User: The target is a DUF4296 domain-containing protein from Bacteroidota: MITFLALTGGCISEKSEDKQITANDSLISLMVDIHLTEARLMQIRARGDNADTFAERLYDSLFEYHNCTRSSYELKLKALTANPEEYIQTYDSVIARIEQLKK

The starting minibinder is: DEEEELDEALRRLFREAFPELRRAAGNPRAFMRFLREFTRRLRELEEELEEEDEDDEERRRAVRRLKEAFREMIEFFIRFYVQQKAQEVLN

Folding the sequences together gives this model.
Amino acid sequence: MITFLALTGGCISEKSEDKQITANDSLISLMVDIHLTEARLMQIRARGDNADTFAERLYDSLFEYHNCTRSSYELKLKALTANPEEYIQTYDSVIARIEQLKK
Amino acid sequence: DEEEELDEALRRLFREAFPELRRAAGNPRAFMRFLREFTRRLRELEEELEEEDEDDEERRRAVRRLKEAFREMIEFFIRFYVQQKAQEVLN
Repeated sequence: MITFLALTGGCISEKSEDKQITANDSLISLMVDIHLTEARLMQIRARGDNADTFAERLYDSLFEYHNCTRSSYELKLKALTANPEEYIQTYDSVIARIEQLKK
Repeated sequence: DEEEELDEALRRLFREAFPELRRAAGNPRAFMRFLREFTRRLRELEEELEEEDEDDEERRRAVRRLKEAFREMIEFFIRFYVQQKAQEVLN
């Protein structure tokens, strides 16, 4: 029974679902890392150090890791903020992930 | 002036929201409930303004002003809260 479901197209359905989940999950992961990076830079500044010498390299590494550009992220963020309910829903996921990291 | 009346209404909404915001600040579920309730109330106000005659240019400006102010308020609450939570991860 399970083998038949896998042969009849379950992999294709999972591929399509995986593609959509990965796209949404990728943006949320990027937003989490951006907020953690901003928090790190604030800690560096609070110690009296010059955060600007680190910021460019940190953001370049961050966008490279996520396979995107700053401009493409800024465009997505601008589109997201145009709909407050969608913006809130997205940040619900961001907050949940950050809370998981506190442990 | 309709924009001045909107500004006063928005200031009143902020004033009334702050006790709830302060109570919710330490609890992510309470914070998200606050945001959703605040959004719902602003959306009701927007719908009331849109149900009236939209041929009135002054009313159309008031609706645009409300949407912009709403977006700015929500962005402020979320970014402040999220930044605070990110700091807790690093400490």

Advisor: All structures and binding effects here are predicted from computer models, not measured.

User: Binder V82, in helix 3, packs on target H35, Y91 and I95. Is V82H harmful or helpful?

Advisor: Harmful, by prediction. The binder shifts to a different pose, where histidine packs on target L77 and Y91 and hydrogen-bonds to Y87. The larger, polar ring probably fits poorly in valine's place.

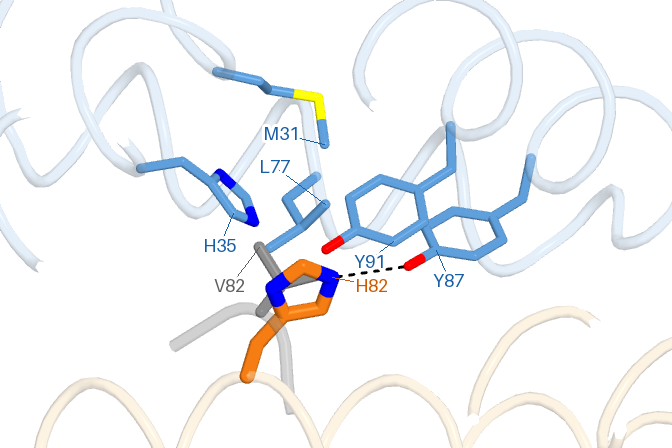
V82H near target H35, L77, Y87 and Y91, with the old binder overlaid on the new pose (old side chain gray, new orange, target blue). These views use one predicted model apiece and draw its polar contacts as dashes; the discussion ignores those that don't recur across predictions.

User: Neighboring binder Q83 rests on target M42. True or false: V82L+Q83V changes binding very little.

Advisor: False; predicted binding deteriorates sharply, and no reliable pose emerges. Leucine may crowd the site, or valine may suit position 83 poorly; this mutant cannot separate them.

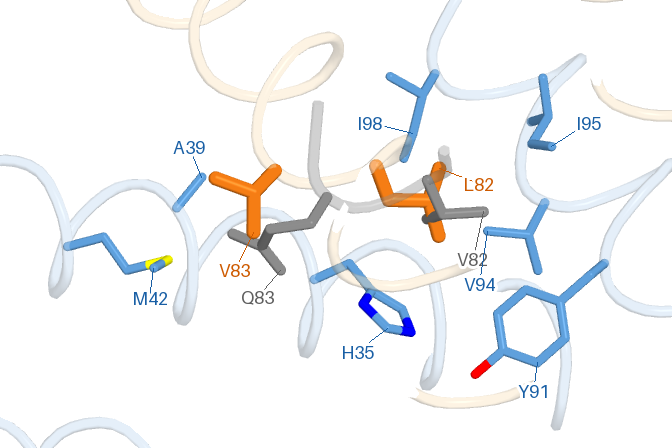
V82L+Q83V with target H35, M42, Y91 and I95.

User: Is V82P, at that same contact with target H35, Y91 and I95, a downgrade?

Advisor: Yes, a large predicted downgrade, with no dependable placement. Proline lacks a backbone NH and likely distorts helix 3. The starting design remains the incumbent.

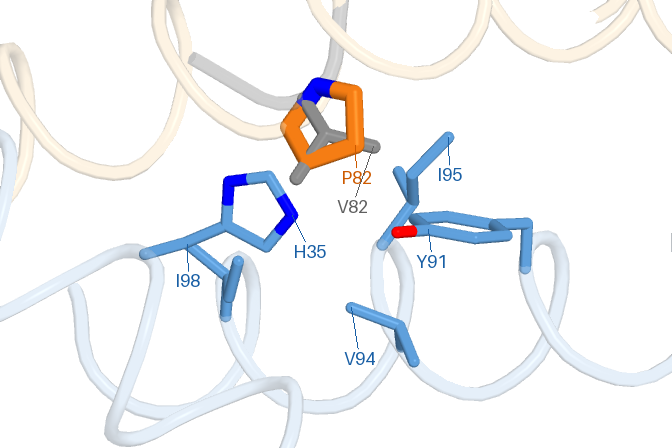
V82P with target H35, Y91 and I95.

User: In helix 3, binder R71 touches target T81, and binder I78 touches target Y87, I88 and Y91. Is R71Q+I78V harmful or helpful?

Advisor: Neither, the models suggest. Glutamine packs on target T81 and P84 and hydrogen-bonds to the T81 backbone, while the shorter valine keeps both tyrosines but loses I88. Gains and losses, here and elsewhere, may cancel. Neither substitution is kept.

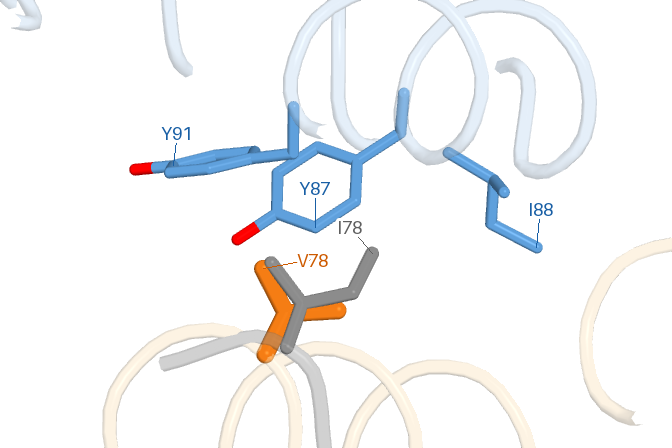
I78V with target Y87, I88 and Y91.

User: Binder A86, in helix 3, sits against target H35 and L36. True or false: A86T changes binding very little.

Advisor: False; predicted binding improves. Threonine keeps both contacts and reaches target I98, plausibly filling space that alanine leaves empty, though binder I78 and V89 lose some packing. This mutant becomes the incumbent.

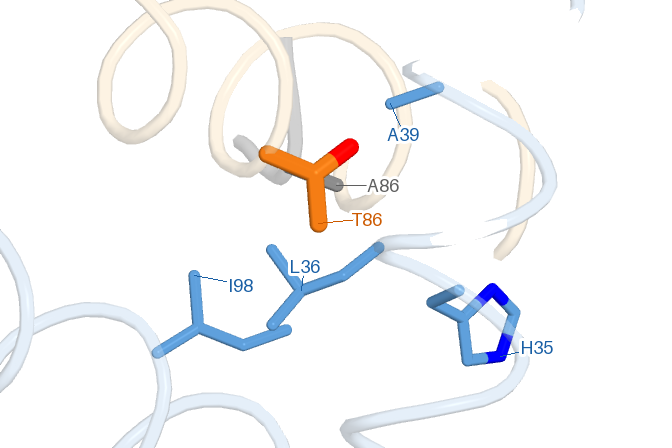
A86T with target H35, L36 and I98.

User: Binder E75, in helix 3, packs on target Y87. Should E75Q count as a downgrade?

Advisor: No, a lateral move in the predictions, and it is not kept. Glutamine touches target T81 as well as Y87, so the charge seems dispensable.

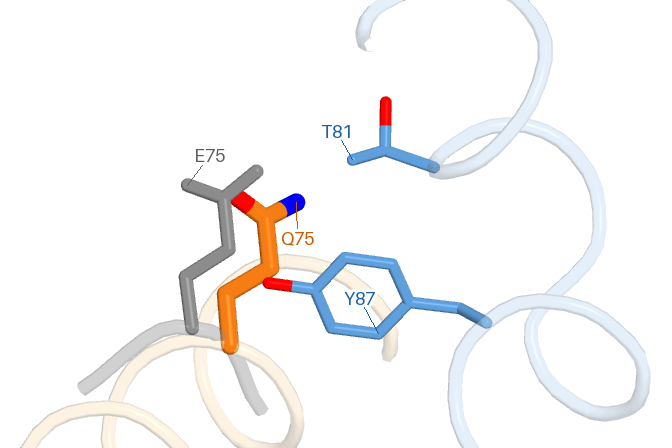
E75Q with target T81 and Y87.

User: Binder L90, at the end of helix 3, lies on target A39, R40 and Q43. Is L90R harmful or helpful?

Advisor: Very harmful, according to the models, which cannot place the binder with confidence. Arginine likely sacrifices nonpolar packing and brings a positive charge close to target R40.

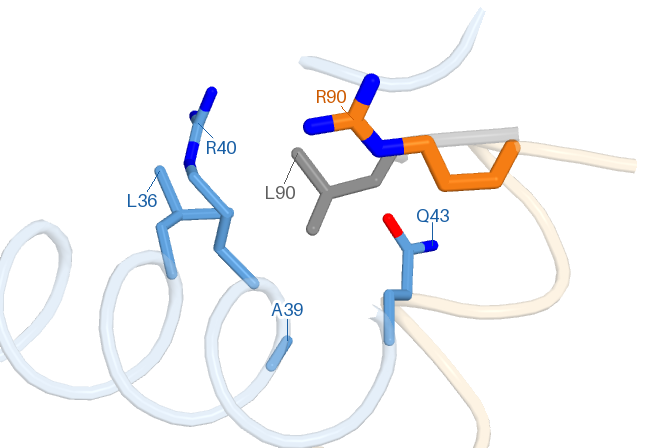
L90R overlaid on the earlier design's pose, with target A39, R40 and Q43.

User: Binder I78 now touches target Y87 and Y91, and binder Q83 touches target M42. True or false: I78Y+Q83V changes binding very little.

Advisor: False; predicted binding deteriorates greatly, leaving no trustworthy pose. Tyrosine may be too bulky against the target's rings. However, Q83V appears in two severe losses and is not isolated in either, so it could be responsible.

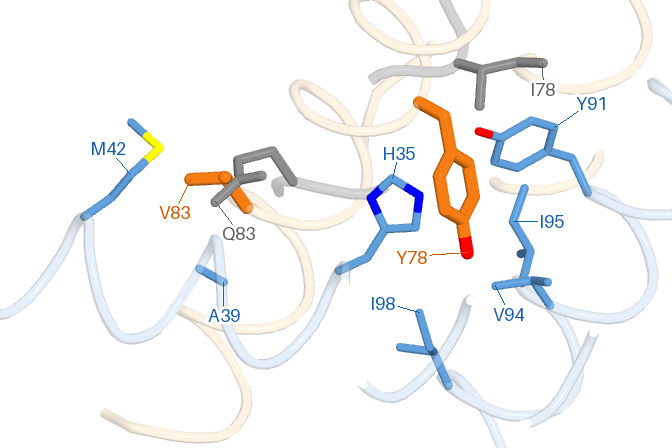
I78Y+Q83V with target H35, M42, Y91 and I95.

User: Binder R36, in helix 2, hydrogen-bonds to target Q89 and forms a salt bridge with D92. Is R36K+Q83K, which also alters the M42 contact, a downgrade?

Advisor: Yes, a predicted downgrade. Binder K36 keeps the salt bridge but loses the hydrogen bond, and K83 still packs on target M42. The lost bond might contribute, but neither substitution can be singled out.

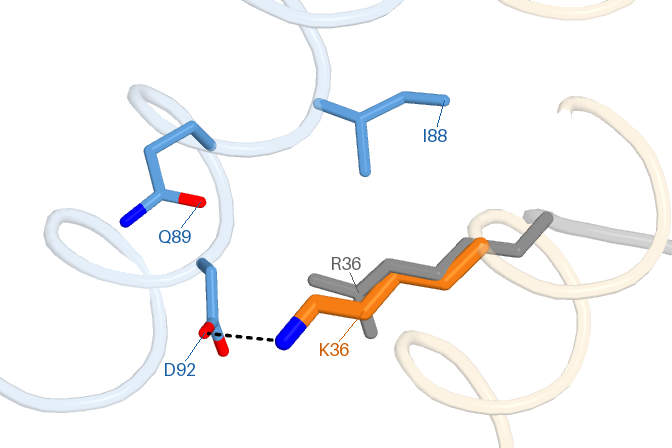
R36K with target I88, Q89 and D92.

User: Binder M32, in helix 2, packs on target I88 and D92; binder I74, in helix 3, packs on target Y87 and I88. Is M32I+I74L harmful or helpful?

Advisor: Helpful, by prediction, and the pair joins the incumbent. Both positions keep their partners. Binder P28 gains packing on target I95, and binder R36 on target I88, while salt bridges to target D92 and E85 disappear. A better nonpolar fit may outweigh those losses, though the credit cannot be divided.

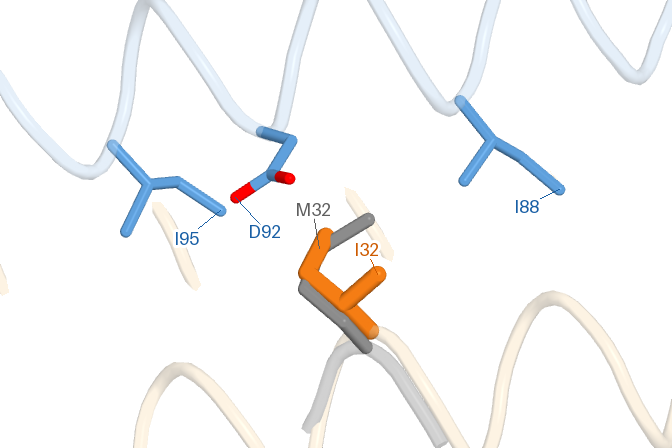
M32I with target I88, D92 and I95.

User: Binder E2, in helix 1, has no lasting target contact, while binder Y81, in helix 3, packs on target I95. True or false: E2L+Y81F changes binding very little.

Advisor: False; computed binding improves, and both are carried forward. Binder L2 makes no steady contact either, F81 stays on target I95, and binder K85 gains packing and a salt bridge with target E99. Dropping the hydroxyl may suit the nonpolar I95, but an indirect effect of E2L remains possible.

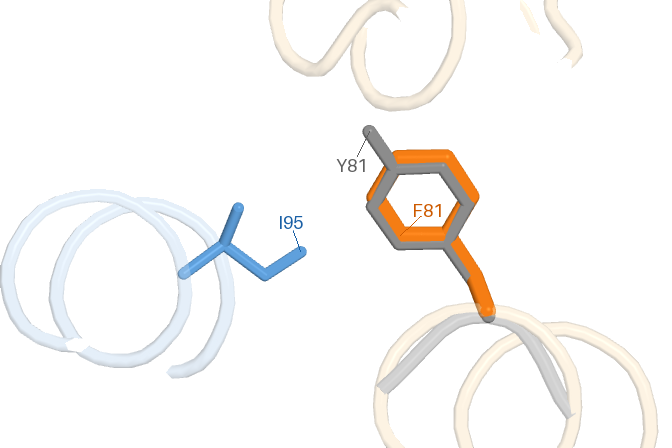
Y81F with target I95.

User: Binder E88, late in helix 3, packs and forms a salt bridge with target K102 but sits near the like-charged E99. Is E88Q a downgrade?

Advisor: No, the predicted move is essentially sideways, so the incumbent stands. Glutamine packs on and hydrogen-bonds to target K102. Losing an attraction and a repulsion together may even out.

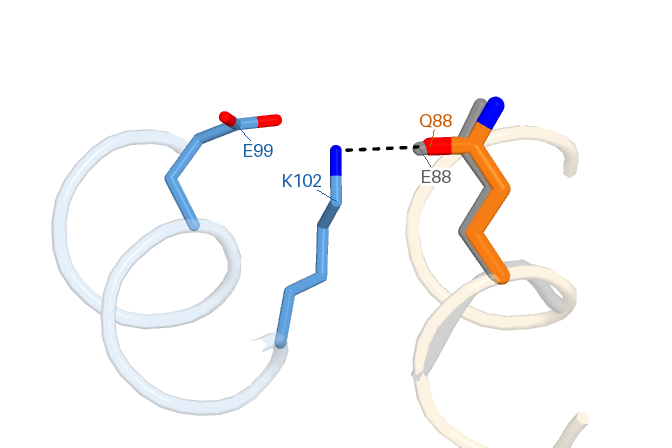
E88Q with target E99 and K102.

User: Binder L35, in helix 2, rests on target I88. Is L35K harmful or helpful?

Advisor: Severely harmful in the predictions, with no convincing bound arrangement. Lysine probably puts a charge into nonpolar packing, and may also unsettle the binder's own helices.

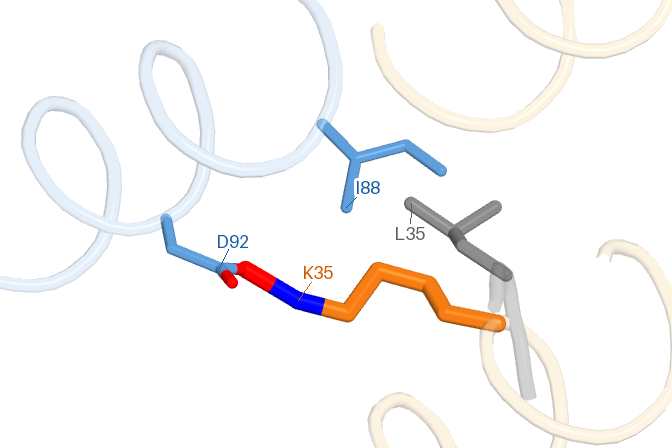
L35K with target I88 and D92.

User: Binder R36 now forms a salt bridge with target E85 and hydrogen-bonds to Q89. True or false: R36Q changes binding very little.

Advisor: True, as modelled, and it is not adopted. Glutamine gives up both interactions and only grazes target I88. Those bonds therefore seem to add little, which weakens the lost hydrogen bond as an explanation for R36K+Q83K.

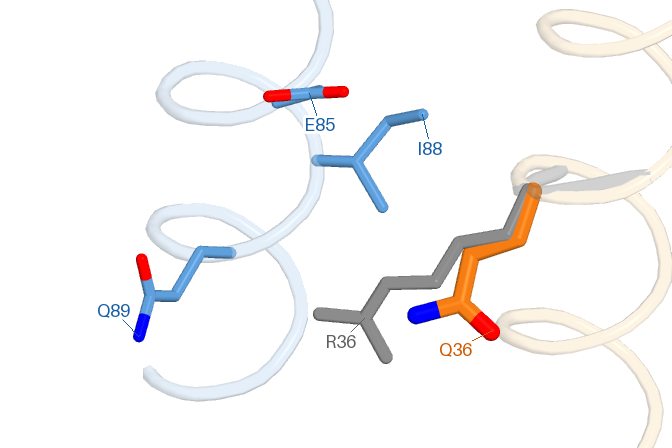
R36Q with target E85, I88 and Q89.

User: Binder L35 touches target I88, and binder K85, in helix 3, packs and pairs with target E99 near the like-charged K102. Is L35V+K85N a downgrade?

Advisor: Yes, a steep predicted downgrade. Valine still touches target I88 and asparagine hydrogen-bonds to E99, but salt bridges to target E99, E85 and E38 vanish, along with a hydrogen bond to Q43. Both new residues are shorter and less favorable in helices, so either could loosen the interface.

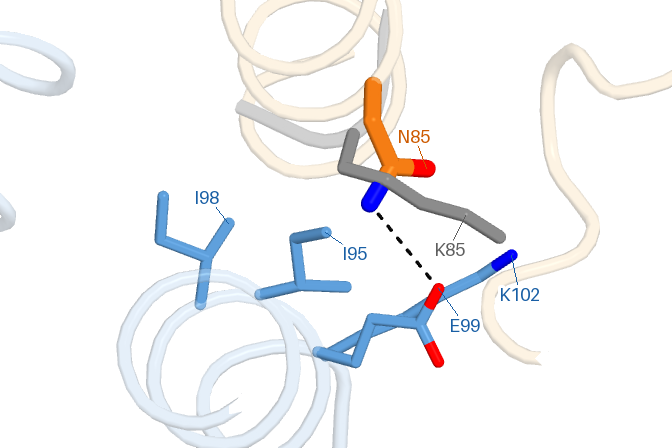
K85N with target I95, I98, E99 and K102.

User: Binder F70, in helix 3, packs on target P84. Is F70L harmful or helpful?

Advisor: Helpful, the models suggest, making this mutant the incumbent. Leucine touches the same proline, so the contacts do not explain the gain. A smaller side chain may simply sit more comfortably.

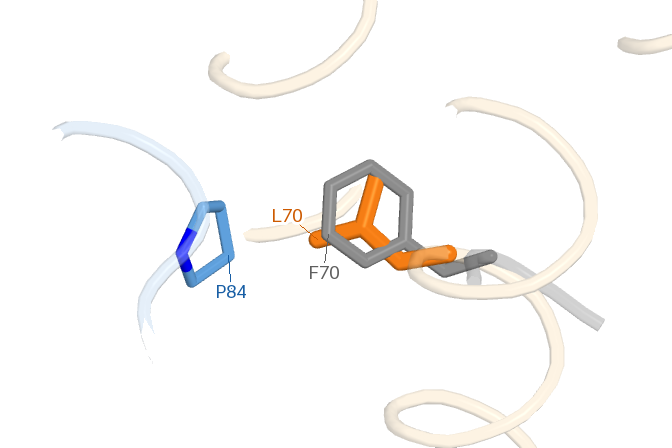
F70L with target P84.

User: Binder E75 still rests on target Y87. True or false: in this incumbent, E75Q changes binding very little.

Advisor: True; predicted binding holds steady. Glutamine again adds target T81 to the Y87 contact without evident benefit, and glutamate stays.

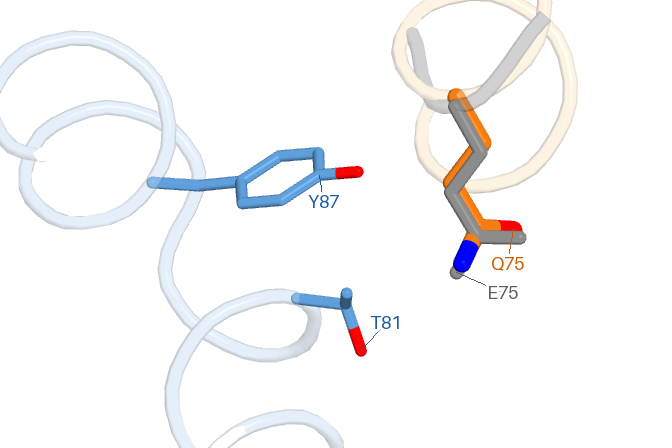
E75Q with target T81 and Y87.

User: Binder K85 pairs with target E99, and the binder's terminal N91 only brushes target Q43. Is K85E+N91G a downgrade?

Advisor: No, a lateral move by prediction, and neither is kept. Glutamate forms a salt bridge with target K102 and now has E99 as its like-charged neighbor, while glycine hardly reaches Q43. Between opposite charges, either sign apparently finds a partner.

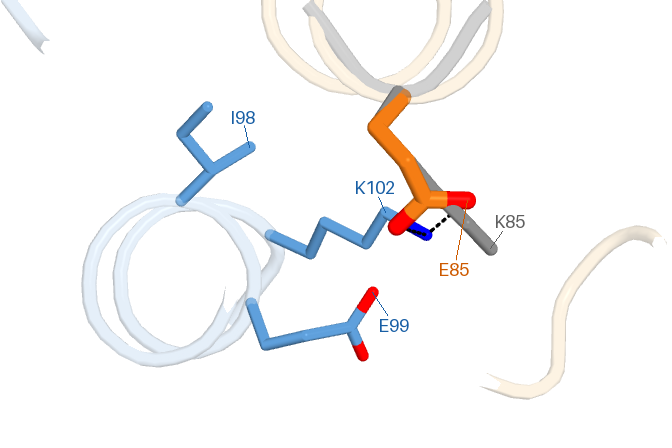
K85E with target I98, E99 and K102.

User: Binder N27, in a loop, has no persistent target contact, and binder Q83 packs on target M42. Is N27D+Q83K harmful or helpful?

Advisor: Neither, in the models, so the incumbent is unchanged. Aspartate makes no steady contact, and lysine's long chain still lies on target M42. Q83K looks tolerable here, hinting that the earlier loss involves R36K or the combination.

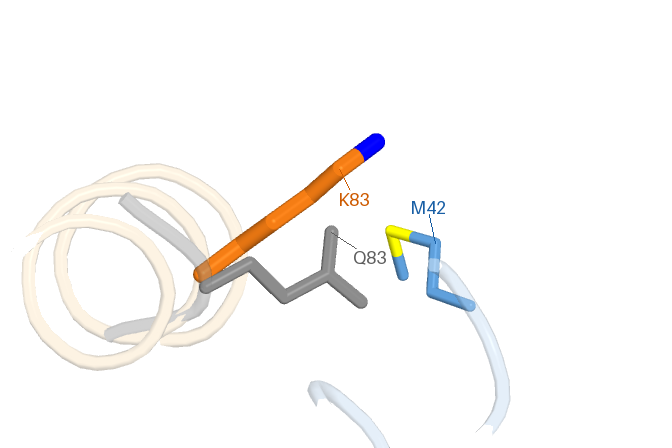
Q83K with target M42.

User: Which design comes out best?

Advisor: The one carrying E2L+M32I+F70L+I74L+Y81F+A86T, which has a confidently modelled interface and far better predicted binding than the start: DLEEELDEALRRLFREAFPELRRAAGNPRAFIRFLREFTRRLRELEEELEEEDEDDEERRRAVRRLKEALREMLEFFIRFFVQQKTQEVLN

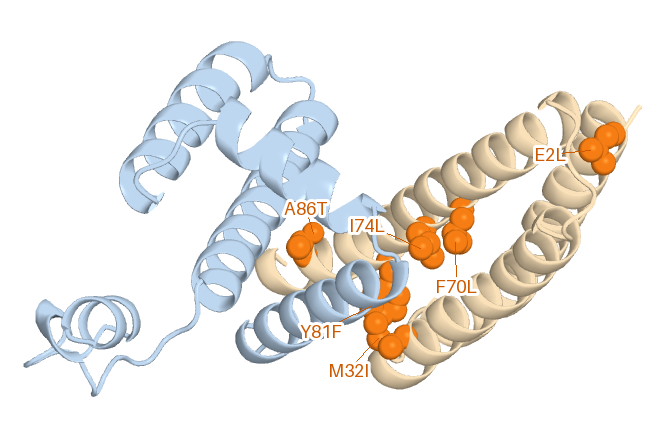
The final complex, with the target pale blue, the binder pale orange and side chains that differ from the start as orange spheres.

User: What does this target want from a binder?

Advisor: The predictions favor close, mostly nonpolar packing from helices 2 and 3. Binder I32, L35, L70, L74 and I78 cover target P84, Y87, I88 and Y91 with aliphatic side chains, and binder F81 lies on target I95. Compact, branched binder V82 and T86 fit beside target H35, while binder V89 and L90 extend the packing to target L36, L101 and A39.

Polar positions look more forgiving. Glutamine serves at binder 36, 75 and 88, and long side chains of either charge appear workable at 85.

The predictions argue against histidine or proline at binder 82 and positive charge at 35 or 90. V82L, I78Y, Q83V, L35V, K85N and R36K also warrant caution, although each appears only in a pair. Overall, modelled binding seems to depend more on side-chain fit than on any single salt bridge.